Reshaping a nanobody against a pentapeptide repeat-containing protein

The surface our nanobody covers has three parts: an exposed strand, a helix with small alanine side chains facing the binder, and loops rich in charged residues. It belongs to a pentapeptide repeat-containing protein from an unclassified Acinetobacter.

Here is the target: MTQNHEIKNRWTGEVLFTCEIPEGMESGMIARHVAEAAIAADANLRDANLRGADLYDADLRDADLYDADLRDADLRGANLRGANLRGAN

And here is the starting nanobody: QVQLQESGGGLVQAGGSLRLSCKASGIDFSKSVMTWYRQAPGKERELVALITDGGVTATVDSVKGRFTISRDNVQNTVYLEMNNLKPEDTAVYYCNAKEKGERPQYWGQGTQVTVSS

Co-folded model of the target and the binder:
Amino acid sequence: MTQNHEIKNRWTGEVLFTCEIPEGMESGMIARHVAEAAIAADANLRDANLRGADLYDADLRDADLYDADLRDADLRGANLRGANLRGAN
Amino acid sequence: QVQLQESGGGLVQAGGSLRLSCKASGIDFSKSVMTWYRQAPGKERELVALITDGGVTATVDSVKGRFTISRDNVQNTVYLEMNNLKPEDTAVYYCNAKEKGERPQYWGQGTQVTVSS
Repeated sequence: MTQNHEIKNRWTGEVLFTCEIPEGMESGMIARHVAEAAIAADANLRDANLRGADLYDADLRDADLYDADLRDADLRGANLRGANLRGAN
Repeated sequence: QVQLQESGGGLVQAGGSLRLSCKASGIDFSKSVMTWYRQAPGKERELVALITDGGVTATVDSVKGRFTISRDNVQNTVYLEMNNLKPEDTAVYYCNAKEKGERPQYWGQGTQVTVSS
């Protein structure tokens, strides 16, 4: 049985993107795959709460992450070419 | 050279089912995010469903519960199972691949789905 996962606004908690996680996915892989799905869906991730997210090796090309909360996120190896990180912390 | 070839479209009555396939070559399919889009006459192309290399899926609300995306990394093929089809689902369906790394996305030629009432 799949389960839903959400990316939320850092200020309001509003859901910005929803996807389904396959059964048995390792918890350490979830954030990267969810972020990649959101970017592939052209989701608006402005103000996204990604605090503490494990985004190791994530493909974040062209992501709109304006004002996103990336504190304590692991971005080692992530591809941020073309991403908008203005205001992100 | 990259090729994405859709198949499985056709004419079906409302309430019917179709399964679309998109076979990929020339890309690292197992590391690609695969997406189905559709475009009805006079409308903008819209996302229908996607599946990441790890199996995470997202589906647009208008088809949630009716359409299911899946992939077969041995056959380098992504599928769209379409159930309970409605006339509003009539469109050309396009396969899209976003390969990891520095490469651009790739598009198939499209397959027509026509749902009669």

Nothing here has been measured; all structures and effects on binding are computed predictions. Residues are numbered sequentially along each chain, without an antibody numbering scheme. At the outset, the binder's CDR2 lies against the strand and helix, while CDR3 reaches toward the charged loops. Each candidate makes one or two swaps in the best design so far, which we call the parent sequence.

1. We begin with V56W in CDR2, and the modelled interface deteriorates sharply. The binder's Val56 nestles among the target's Cys19, Ile21, Met25 and His33. With tryptophan there, the nanobody cannot be placed reliably, which suggests that the double ring is too large for this space between strand and helix.

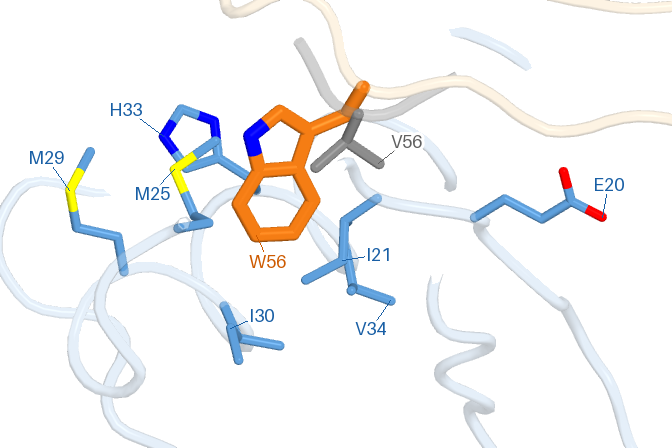
V56W near target Ile21, Met25 and His33, with the old side chain in gray, the new one in orange and the target's residues in blue. Only one of the repeated predictions is pictured each time, with dashes for its possible hydrogen bonds; the text goes by what most predictions agree on, which may be fewer bonds.

2. Pairing D53S in CDR2 with K100F in CDR3 leaves the modelled interface essentially unchanged. Serine removes a negative charge from beside target Glu36. Phenylalanine removes a positive charge near target Arg32, but gives up lysine's salt bridge to Glu36 and its hydrogen bond to the target backbone at Asp57. Lost repulsion and lost attraction may cancel. We keep the parent sequence.

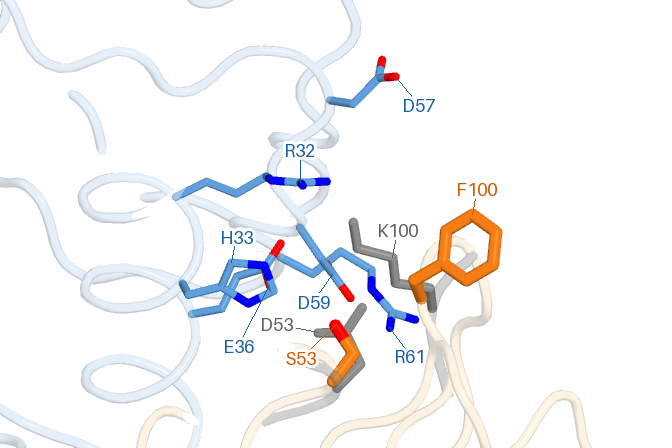
D53S and K100F beside target Arg32, Glu36, Asp57 and Asp59.

3. With T52S in CDR2 and K100L, the modelled interface deteriorates. Serine lacks threonine's methyl group and no longer rests on target Ala37. Leucine still meets target Asp59 but cannot make lysine's polar bonds. Either loss could matter, and a new salt bridge from binder Arg103 to target Asp62 does not appear to compensate.

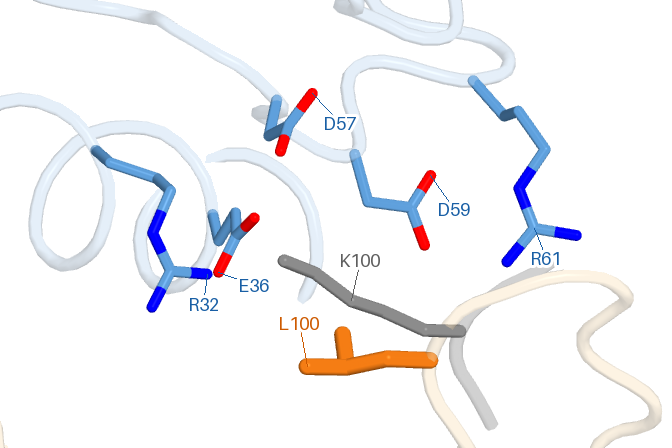
K100L with the target's Glu36, Asp57 and Asp59.

4. This candidate carries G54A and A58V, both in CDR2, and the modelled interface improves. Alanine settles against target His33, which glycine only grazed, while valine offers target Phe17 a larger nonpolar side chain. Both plausibly fill small gaps, though we cannot divide the credit. The pair enters the parent sequence.

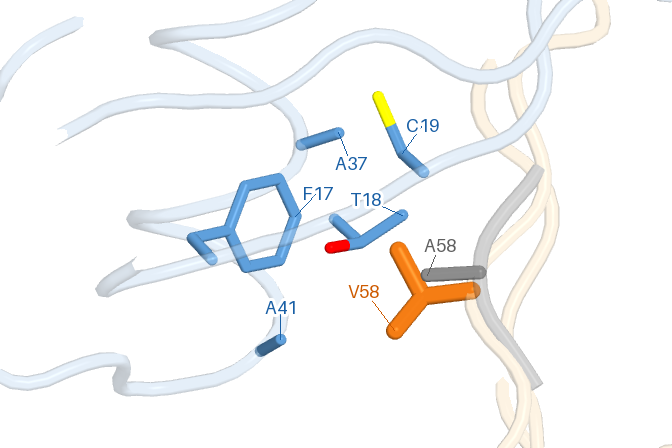
A58V among target Phe17, Cys19 and Ala41.

5. Staying in CDR2, we take L50S with T57V: the modelled interface deteriorates. The binder's Leu50 covers target Ala40 and Ala41, whereas serine finds no lasting contact. Valine keeps the backbone hydrogen bond to target Glu20 and adds packing against that residue. The shortened side chain at position 50 therefore looks like the likelier cost.

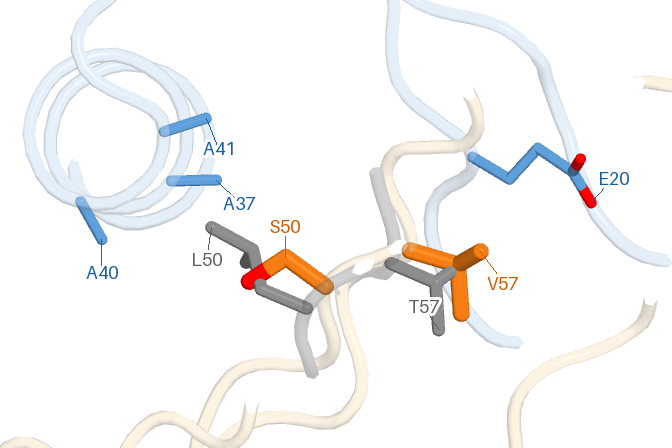
L50S and T57V with target Glu20, Ala40 and Ala41.

6. The single swap V56I leaves the modelled interface about level. Isoleucine retains valine's contacts with target Cys19, Ile21 and Ala37 and extends to Met25, His33 and Val34. Elsewhere, binder Glu102 loses its salt bridge to target Arg81. There seems to be room for an extra carbon, but it brings no net gain, so valine stays.

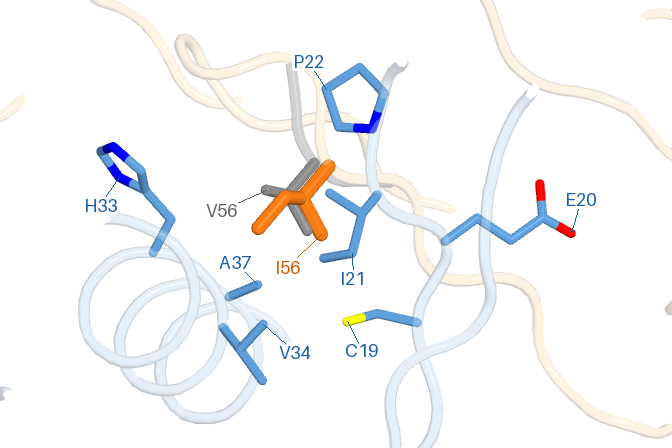
V56I surrounded by target Cys19, Ile21, His33, Val34 and Ala37.

7. When T52V and V58R come together, the modelled interface deteriorates. Valine touches target Ala37 as threonine did, and arginine stays against target Phe17 while adding a hydrogen bond to the backbone of Thr18. These contacts do not explain the decline. One possibility is the cost of drawing a charged side chain out of water into largely nonpolar surroundings.

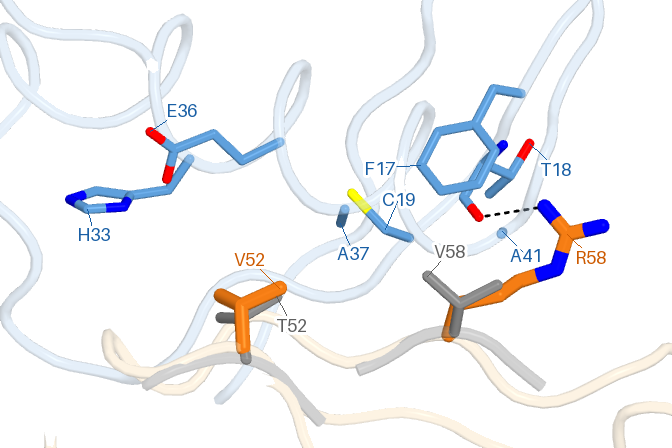
T52V and V58R near target Phe17, Thr18 and Ala37.

8. Now V58F joins G101W in CDR3, and the modelled interface holds steady. Phenylalanine spans target Phe17 and Ala41, but tryptophan only brushes target Arg61, to which glycine's backbone was hydrogen-bonded. A gain in one loop may offset a loss in the other, or neither may matter much. Neither swap is kept.

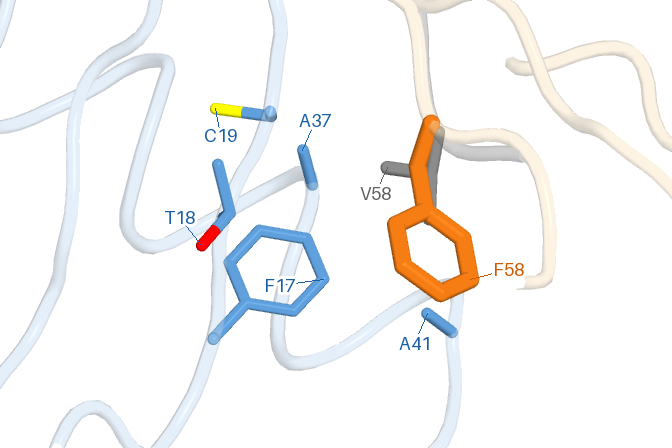
V58F alongside target Phe17, Ala37 and Ala41.

9. For the CDR2 swaps L50I and G55T, the modelled interface deteriorates. Isoleucine still covers target Ala40 and Ala41, and threonine leans on target Pro22, which glycine scarcely reached. No lost contact accounts for this. Both new side chains branch next to the backbone, so either might sit awkwardly, but that is conjecture.

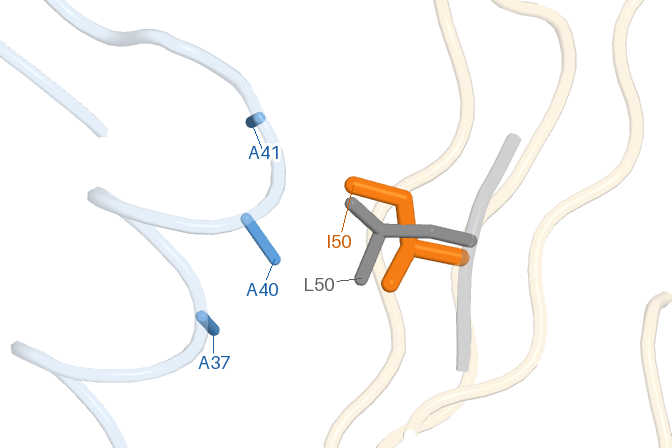
L50I facing target Ala37, Ala40 and Ala41.

10. Combine G55N with V56A, and the modelled interface deteriorates. Asparagine picks up contact with target Pro22, but alanine gives up valine's packing against target Cys19, Ile21 and Ala37, leaving only glancing contacts. An underfilled hollow is a reasonable explanation in this parent sequence, although asparagine may share the responsibility.

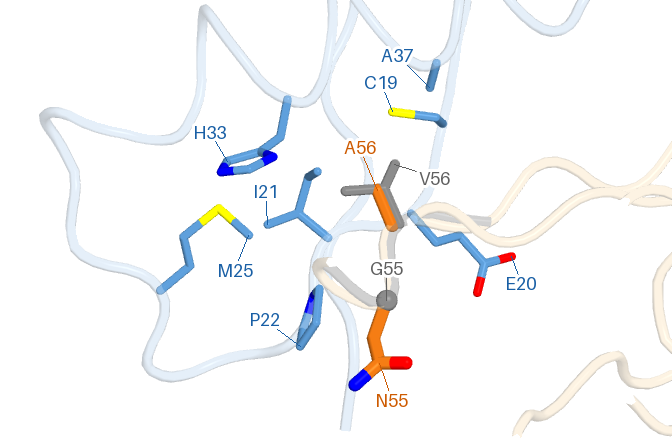
G55N and V56A with target Cys19, Ile21, Pro22 and Ala37.

11. With L50K and G55M, the modelled interface deteriorates severely. No dependable bound arrangement emerges, so we have no new contacts to read. Lysine would bring a charge to where leucine covers target Ala40 and Ala41, plausibly a poor match. We cannot separate that from the effect of methionine near target Pro22.

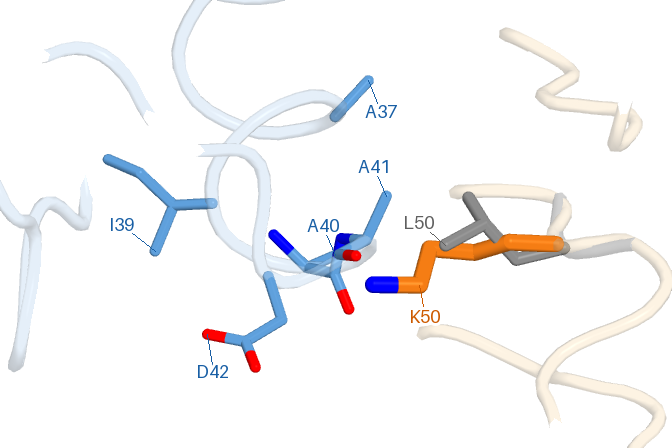
L50K, laid onto the parent sequence's pose, near target Ala40, Ala41 and Asp42.

12. Turning to CDR3, E99Y and R103I make little difference to the modelled interface. In the parent sequence both residues merely skim target Arg61, and neither replacement holds a contact. The salt bridge from binder Glu102 to target Arg81 also disappears, suggesting that this edge of the interface contributes little. The parent sequence stands.

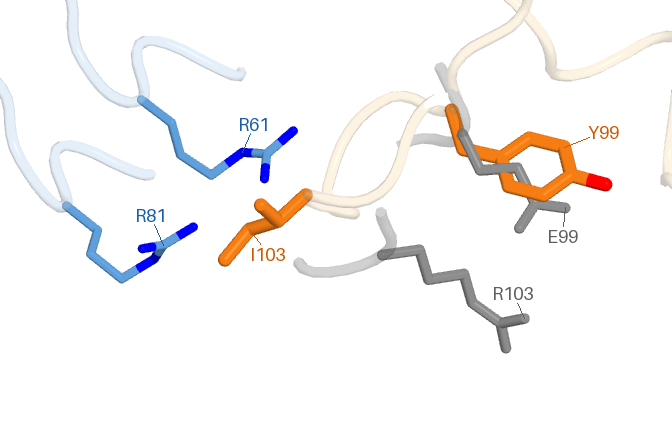
E99Y and R103I near target Arg61 and Arg81.

13. Our next candidate has V56T and, in CDR3, E102S; its modelled interface deteriorates. Threonine keeps contact with target Cys19 and Ile21 but loses Ala37. Serine gives up the salt bridge to target Arg81, and binder Gly101 loses its hydrogen bond to target Arg61. Since that bridge vanishes without a net penalty in candidates 6 and 12, suspicion falls more on threonine's hydroxyl in a nonpolar hollow.

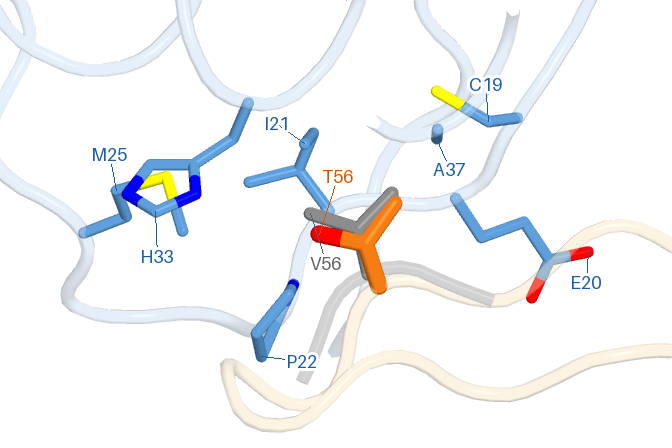
V56T among target Cys19, Ile21 and Ala37.

14. On its own, L50Q leaves the modelled interface much as it was. Glutamine covers target Ala40 and Ala41 like leucine, and adds hydrogen bonds to the target backbone at Ala37 and Ala41. So a neutral polar side chain can fit here, its new bonds perhaps just repaying the cost of shedding water. Leucine remains in the parent sequence.

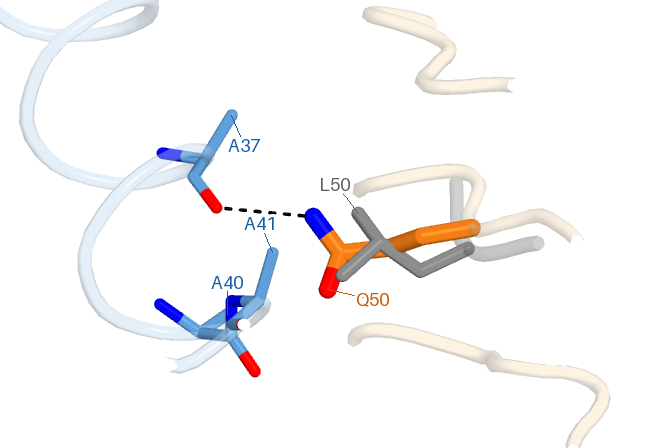
L50Q against target Ala37, Ala40 and Ala41.

15. Here V56T returns alongside V58A, and the modelled interface deteriorates greatly. Threonine again loses target Ala37, while alanine still touches target Phe17 and also meets Cys19. The fall is larger than in candidate 13, hinting that valine's bulk at position 58 is useful, although the two candidates also differ at position 102.

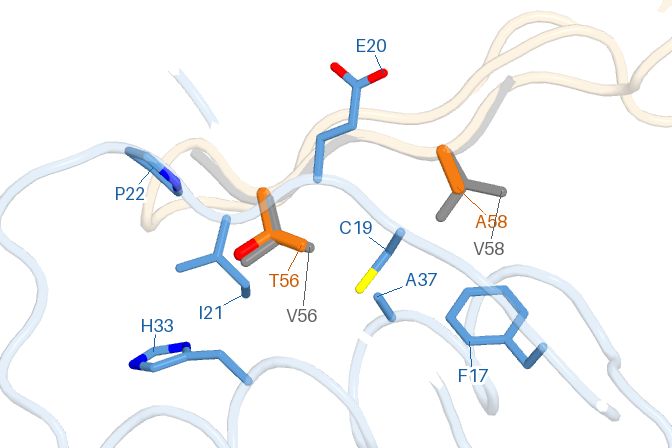
V56T and V58A with target Phe17, Cys19, Ile21 and Ala37.

16. With D53Y and T57I, the modelled interface improves. Aspartate held a negative charge near target Glu36; tyrosine instead hydrogen-bonds to that glutamate and lies against both it and His33. Isoleucine preserves the backbone hydrogen bond to target Glu20 and adds packing there. Trading repulsion for a hydrogen bond is an appealing explanation, but either swap may contribute. Both pass into the parent sequence.

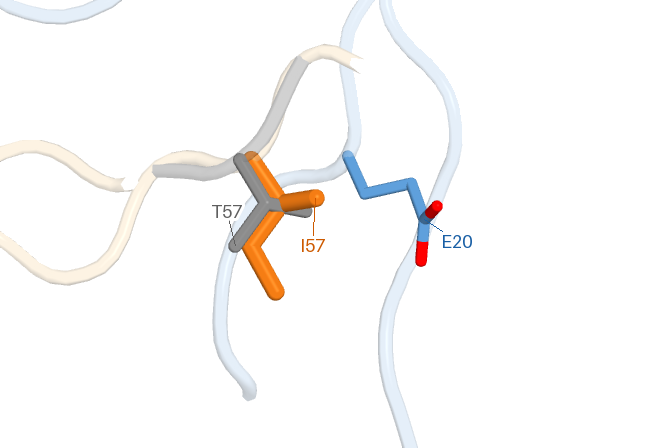
T57I next to the target's Glu20.

17. We then make G55Y alone, and the modelled interface improves. Where glycine hardly reached target Glu20 and Pro22, tyrosine rests on Pro22. Aromatic rings often stack favorably against proline, which probably explains the benefit. This time the gain belongs to a single swap, and we carry it forward.

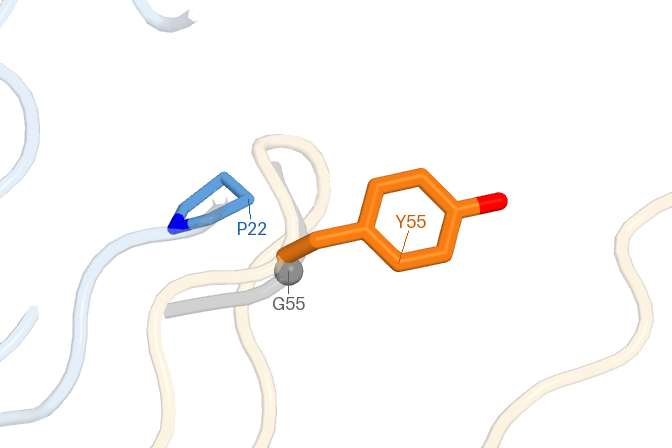
G55Y beside the target's Pro22.

18. Bringing T52S and V56A together leaves the modelled interface roughly unchanged. Serine lets go of target Ala37, and alanine loses valine's close fit with target Cys19, Ile21, His33 and Ala37, while binder Lys98 gains a hydrogen bond to the backbone of target Ala40. Each swap appeared earlier in a poorer candidate, so perhaps the enlarged CDR2 side chains now cushion these losses. We retain the parent sequence.

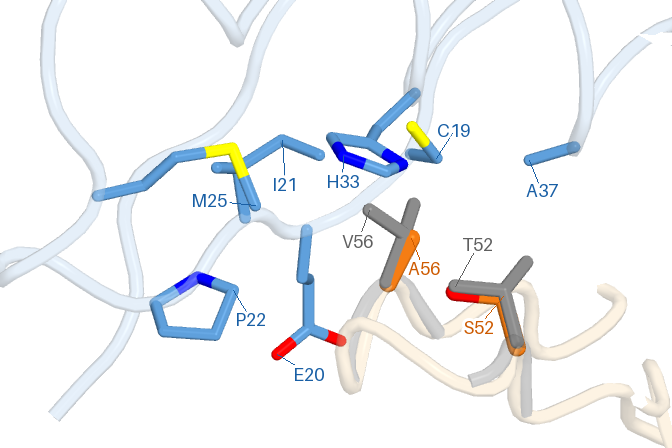
T52S and V56A near target Cys19, Ile21, His33 and Ala37.

19. After the swap Y53R, the modelled interface deteriorates steeply. Arginine forms a salt bridge with target Glu36, but tyrosine's packing against His33 and Glu36 is gone, and binder Lys100 loses its own bridge to that glutamate. The two positive side chains may compete for one partner, so the binder exchanges one salt bridge for another and forfeits the ring's contacts.

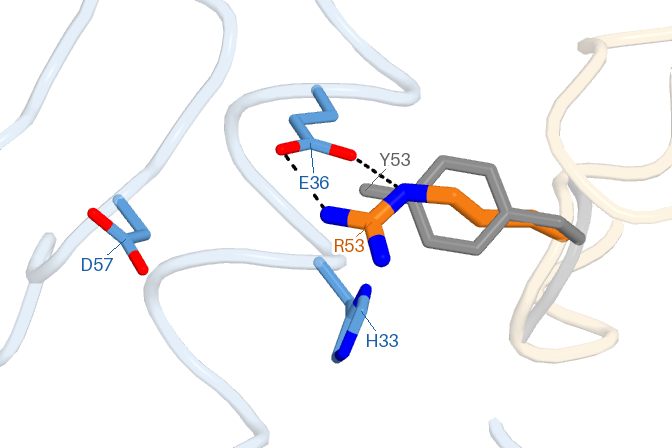
Y53R with target His33, Glu36 and Asp57.

The best design overall is candidate 17, which carries D53Y, G54A, G55Y, T57I and A58V. Its interface is confidently predicted and is computed to be far better than the starting one.

Its sequence is: QVQLQESGGGLVQAGGSLRLSCKASGIDFSKSVMTWYRQAPGKERELVALITYAYVIVTVDSVKGRFTISRDNVQNTVYLEMNNLKPEDTAVYYCNAKEKGERPQYWGQGTQVTVSS

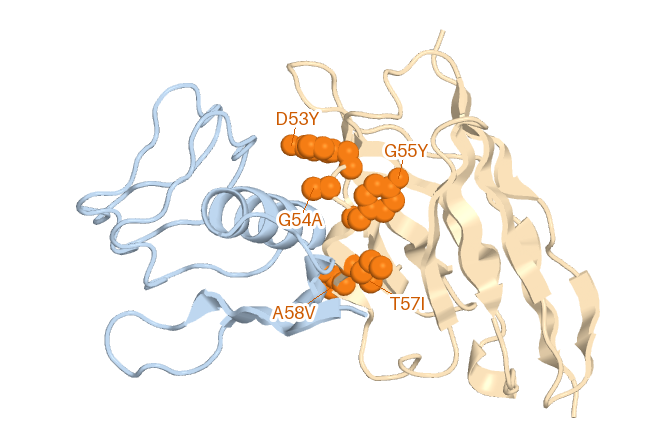
The whole final complex, with the target in pale blue, the binder in pale orange and the side chains that differ from the start as orange spheres.

So what does this target want from a binder? The predictions favor a CDR2 that fits closely over the strand and helix, and every retained swap lies in that loop. They favor tyrosine at binder position 53, packing against target His33 and hydrogen-bonding to Glu36, and another tyrosine at 55 on target Pro22. Around these go nonpolar side chains: alanine at 54 against target His33, valine at 58 against target Phe17, and isoleucine at 57, whose backbone pairs with target Glu20.

Binder position 56 suits valine or isoleucine, with alanine tolerated in a candidate whose neighboring contacts were already built up. Position 50 suits leucine or glutamine, lying across target Ala40 and Ala41. In CDR3, binder Lys100 bridges to target Glu36 and Asp57 in the final model, but no candidate that alters this loop comes out ahead.

The predictions argue most clearly against tryptophan at 56 and arginine at 53. More tentatively, because those swaps came in pairs, they discourage threonine at 56, serine or isoleucine at 50, and positive charges at 50 or 58. Above all, they favor side chains matched to each site in size and polarity, since an added hydrogen bond or salt bridge is no guarantee of a better modelled interface.